User: The target is a DUF1636 domain-containing protein from Alphaproteobacteria.

Target sequence: MHTTLSICITCGMKQRDEQGNKLPNPESEKLAAATTTLLADTDIKVRLVRCISICDTPIAWALQHPQKHTSSFAPATTAEDLAATARAYHASPASKLPKKDMPPAIAPTIISRIPPTE

Starting binder: SSTPFGGSPEMVKDPELMMDVAREIVEMKDPERSIRVHAHMIGMEVEDFAKAVAPYIKAVKEDS

Expert: All structures and binding changes here are computed, and none is confirmed by measurement.

User: Binder F5, in a loop, packs against target I52, A62 and T70 and makes a backbone hydrogen bond to Q64. R33, in helix 3, contacts target D56, T57 and I111. Does F5E+R33H leave binding intact?

Expert: No, it is predicted to impair binding, and no reliable pose emerges. Losing the aromatic ring or the salt bridge to D56 could be responsible. The starting binder remains the working design.

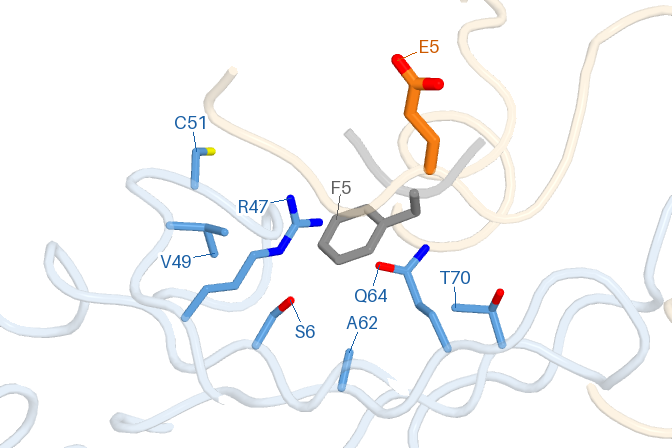
F5E near target A62, Q64 and T70, with the old side chain gray, the new one orange and target residues blue. Only one of the repeated predictions is pictured each time, with dashes for its possible hydrogen bonds; only those that persist from model to model count as bonds in the text.

User: Binder E24, in helix 2, forms salt bridges with target K96 and R113, while M41, in helix 3, rests on target T70, S72 and I114. In which direction does E24Q+M41Y push binding?

Expert: Sharply downward in the prediction, with placement uncertain. Glutamine lacks the charge, and tyrosine may fit poorly where flexible methionine sat. Neither is kept.

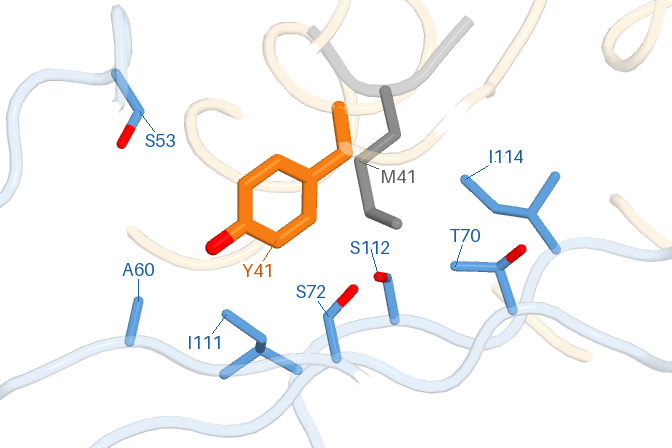
M41Y near target T70, S72 and I114.

User: Binder P4, in a loop, makes a backbone hydrogen bond to target R47. Could you help me understand how P4T affects recognition?

Expert: Predicted recognition looks essentially the same. T4 keeps that bond, probably because it does not require proline's side chain. The working design stays unchanged.

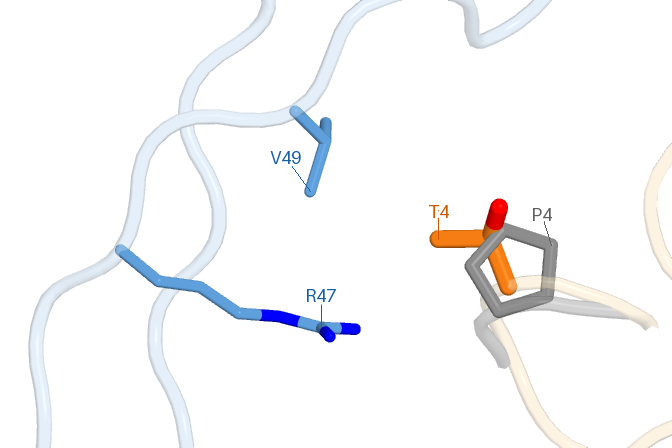
P4T near target R47 and V49.

User: Binder D20, in helix 2, hydrogen-bonds to target H69 and forms a salt bridge with K96. Does D20S leave binding intact?

Expert: No, predicted binding weakens, without a dependable pose. Short, neutral serine cannot form that salt bridge, a plausible cause. D20 stays.

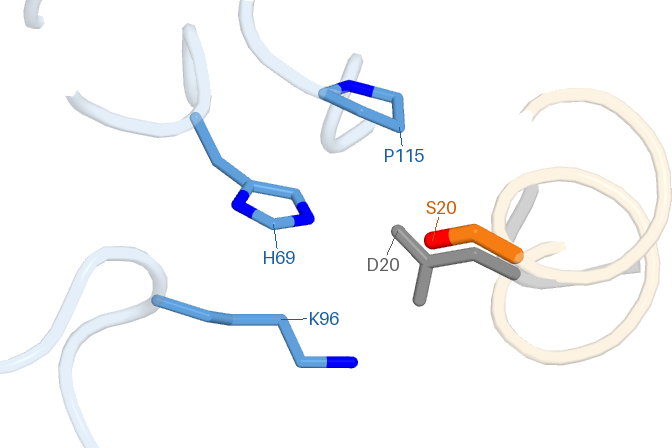
D20S near target H69 and K96.

User: Binder E24 pairs with target K96 and R113, and V37, in helix 3, packs against target I54 and I111. Which way does E24R+V37G push binding?

Expert: Steeply downward, according to the model, which cannot place the binder confidently. Arginine may repel the basic pair, while glycine removes hydrophobic packing and can loosen a helix. Both are dropped.

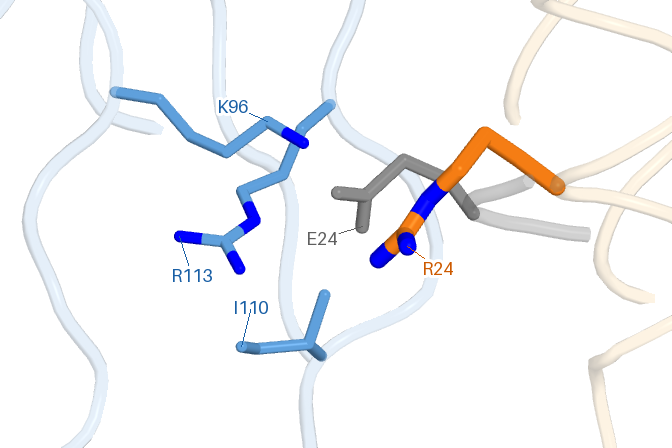
E24R near target K96 and R113.

User: Binder V21, in helix 2, touches target P115. H38, in helix 3, lies against target S112 and I114 and hydrogen-bonds to the R113 backbone. How does V21A+H38Y affect recognition?

Expert: Predicted recognition suffers, and the pose is unresolved. Alanine may be too small or tyrosine too bulky; this round cannot separate them. Neither carries forward.

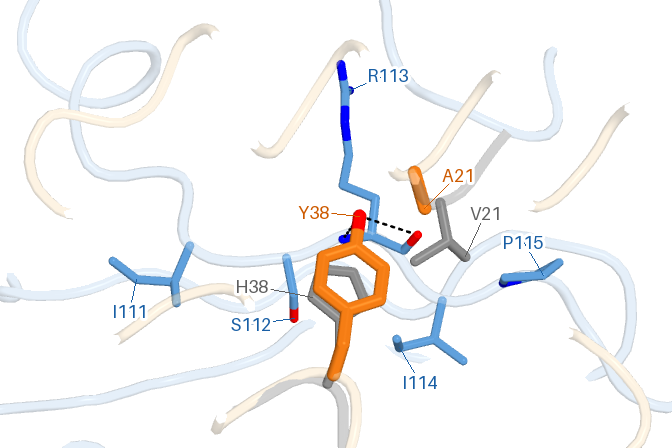
H38Y and V21A near target S112, R113, I114 and P115.

User: Does E24K alone, at the binder's salt bridges to target K96 and R113, leave binding intact?

Expert: No, it is predicted to impair binding severely, leaving no trustworthy pose. This isolates position 24: a positive charge replaces a negative one beside two basic residues, probably turning attraction into repulsion. E24 stays.

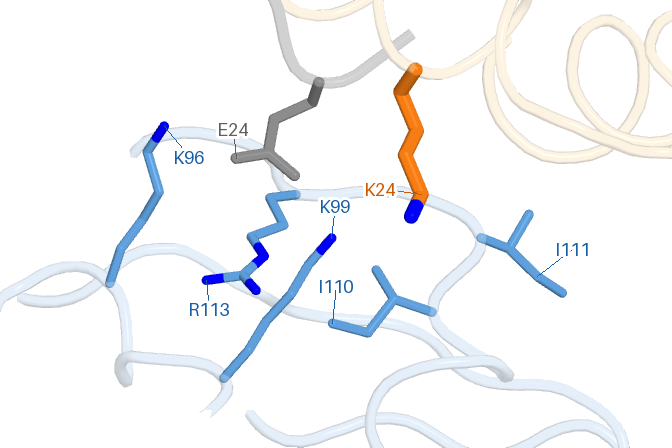
E24K near target K96 and R113.

User: Binder M28, in a loop, packs against target I110 and I111, and S34, in helix 3, hydrogen-bonds to the I111 backbone. In which direction does M28T+S34I push binding?

Expert: Far downward in the calculation, with no settled placement. Threonine has less hydrophobic reach and isoleucine has no hydroxyl to bond with, so either could matter. Both are discarded.

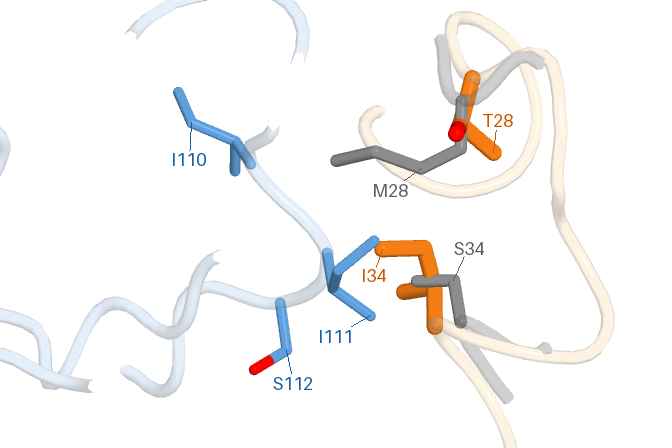
M28T and S34I, overlaid on the earlier design's pose, near target I110, I111 and S112.

User: Binder D20 contacts target H69 and K96, and E24 contacts target K96 and R113. What does D20E+E24P do to recognition?

Expert: Recognition suffers in the model, and the arrangement is uncertain. Position 20 keeps its charge but lengthens, while proline removes the charge at 24 and may distort helix 2. Neither is retained.

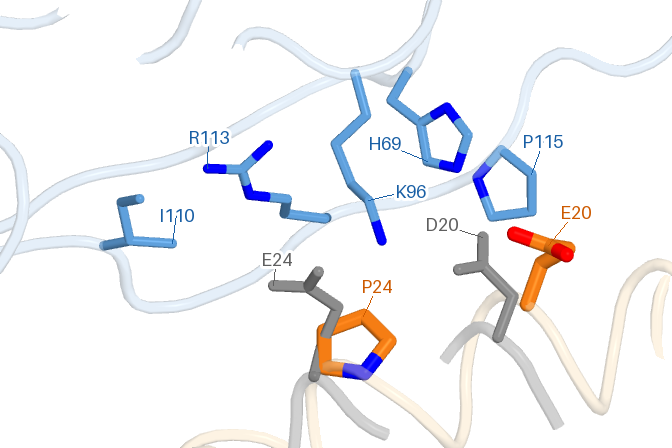
D20E and E24P near target H69, K96 and R113.

User: Binder P4 bonds through its backbone to target R47, and D20 reaches target H69 and K96. Does P4A+D20S leave binding intact?

Expert: No, computed binding falls, with no convincing pose. D20S alone also scores as a loss, so P4A need not be harmful, but it offers no rescue. The working design stands.

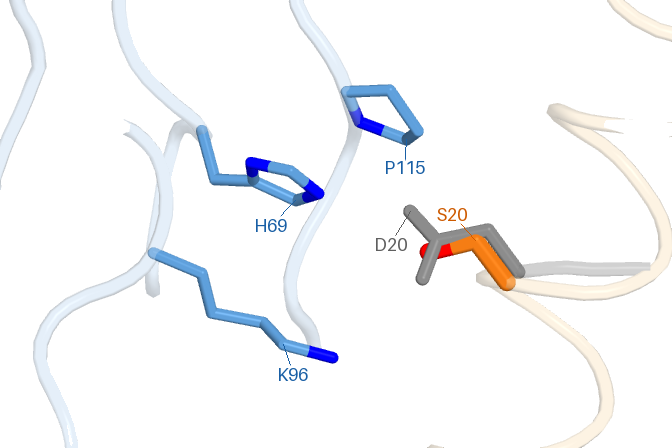
D20S near target H69 and K96.

User: Binder K29, in a loop, has no stable target contact, while S34 bonds to the backbone of target I111. Which way does K29R+S34K push binding?

Expert: Downward, as predicted, and the binder's position is unclear. K29R is conservative, so I suspect replacing the small serine with a long lysine, though that is not isolated. Both are set aside.

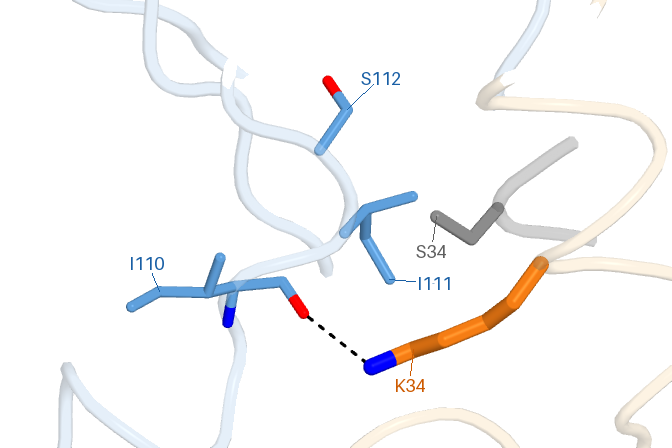
S34K near target I110, I111 and S112.

User: Binder F5 sits on target I52, A62 and T70 and bonds to Q64; K29 has no lasting partner. How does F5V+K29I affect recognition?

Expert: Modelled recognition suffers, without a reliable pose. Valine is hydrophobic but may cover too little of the ring's patch, and K29I could also contribute. The starting binder is still the working design.

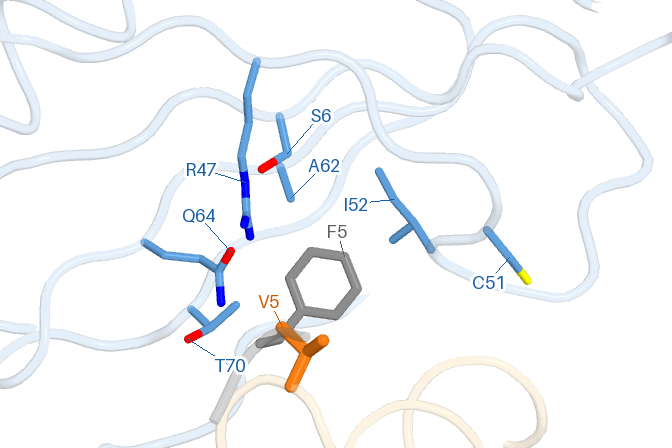
F5V near target I52, A62 and T70.

User: Binder P4 has its backbone bond to target R47, and V21 rests on target P115. Does P4E+V21I leave binding intact?

Expert: Yes, and it is predicted to improve it. E4 forms a salt bridge with target R47 and a backbone bond to Q64, while I21 still meets P115. Binder F5 gains a backbone bond to target T70, and binder D20 now touches target P115. Binder H40 loses its bond to target S53, and binder I42 leaves target I114. Charge pairing or fuller packing may explain the gain. Both mutations enter the working design.

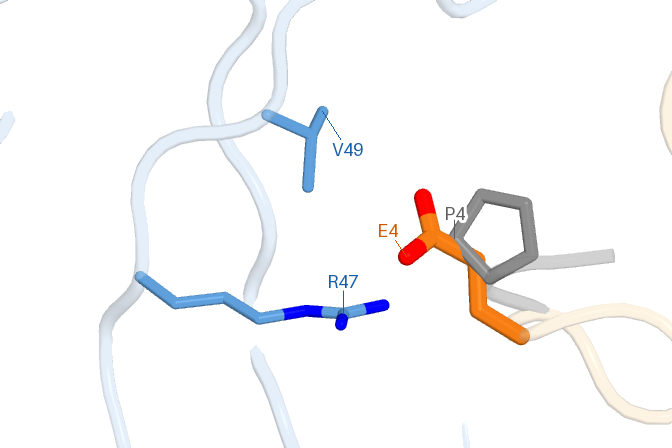
P4E near target R47 and V49.

User: Binder I21 now packs on target P115, and E24 pairs with target K96 and R113. In which direction does I21L+E24I push binding?

Expert: Strongly downward in the prediction, with the pose in doubt. Leucine changes shape modestly, so the likelier cause is again losing the acid at 24. Neither is adopted.

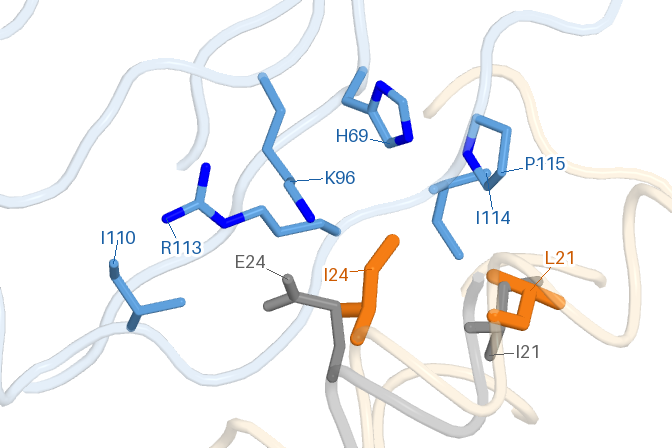
E24I and I21L near target K96, R113 and P115.

User: Binder E24 faces target K96 and R113, and V37 lies against target I54 and I111. What does E24R+V37I do to recognition?

Expert: Predicted recognition suffers badly, and no clear placement emerges. Charge reversal could account for this, as with E24K, so little can be said about V37I. The working design keeps just P4E+V21I.

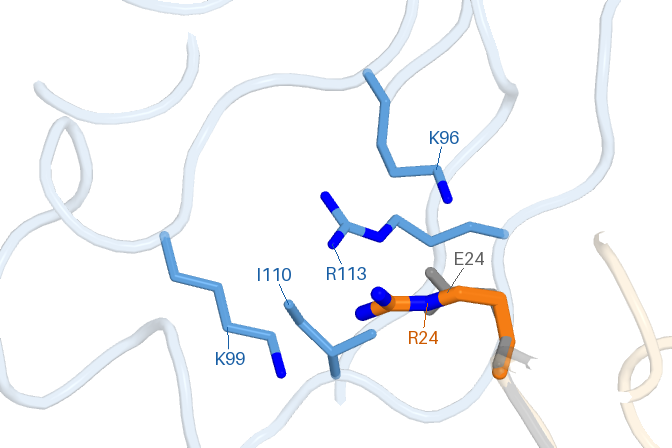
E24R, overlaid on the earlier design's pose, near target K96 and R113.

User: Binder D14, in a loop, has no consistent target contact. H38 now packs on target S112 and bonds to the R113 backbone. Does D14N+H38N leave binding intact?

Expert: Yes, and computed binding improves. N14 remains without a steady partner, while N38 hydrogen-bonds to target S112 and packs on I114. Binder M28 also reaches target S112. However, binder F5 loses its bond to target T70, and binder D20 and E27 lose salt bridges to target K96 and K99. A compact amide may suit position 38, though D14N could contribute. Both join the working design.

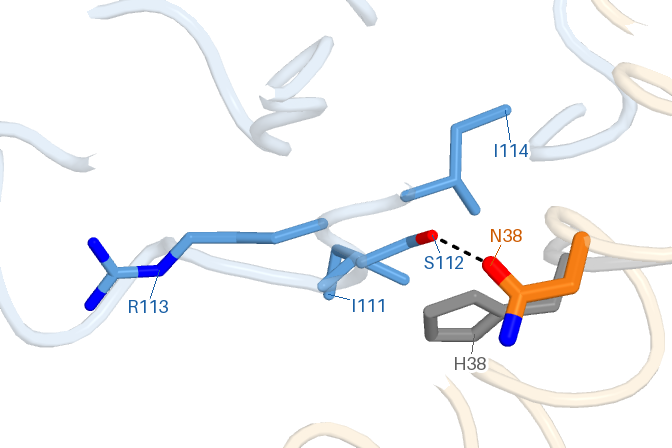
H38N near target S112, R113 and I114.

User: Binder G7, in a loop, makes no sustained contact with the target. Which way does G7L push binding?

Expert: Sharply upward in the prediction. L7 packs against target I114, probably burying hydrophobic surface that glycine cannot cover. Binder F5 gains packing on target V49 and Q64, and binder M28 on target R113. Binder E4, M11 and D20 lose contacts with target Q64, P115 and H69, respectively. G7L is kept.

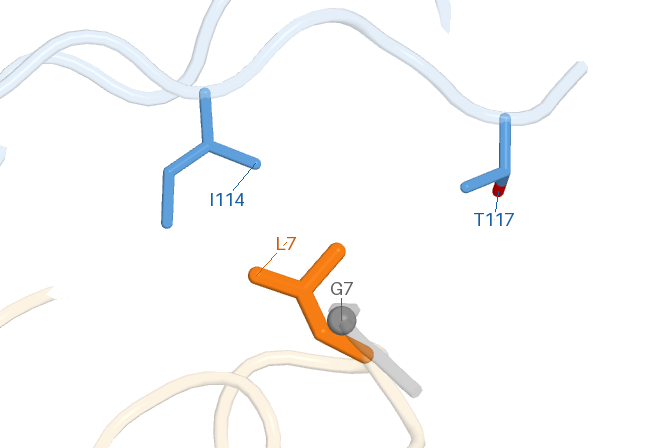
G7L near target I114 and T117.

User: Which design is best overall, and what does this target want?

Expert: The best carries P4E+G7L+D14N+V21I+H38N. It is predicted to bind far better than the start, with a confidently modelled interface.

Final binder: SSTEFGLSPEMVKNPELMMDIAREIVEMKDPERSIRVNAHMIGMEVEDFAKAVAPYIKAVKEDS

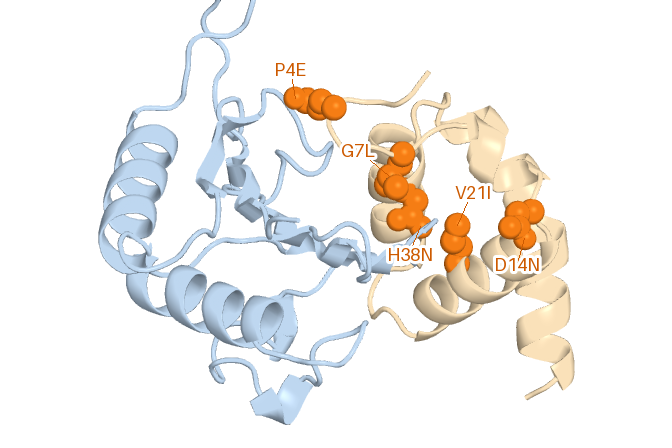
The final complex, with the target pale blue, the binder pale orange and side chains that differ from the start as orange spheres.

The predictions most clearly favor an acid at binder position 24, beside target K96 and R113, and leucine at 7, against target I114. With less certainty, they favor hydrophobic packing from binder F5 on target V49 and Q64, I21 on target P115, M28 on target I110 and I111, V37 on target I54, and M41 on target T70 and I114.

Among polar binder residues, they favor small S34 at the target's I111 backbone, N38 at target S112 and R33 at target D56, though none is tested alone. Binder H40, never varied, bonds to the target's C51 backbone. Binder position 4 tolerates change, and E4's salt bridge is absent from the final model. Aspartate is preferred to serine at binder position 20, although its polar contacts also disappear later.

Above all, the predictions argue against removing or reversing the charge at binder position 24. More tentatively, they disfavor shrinking its hydrophobic contact residues or placing bulky side chains at 34 and 38.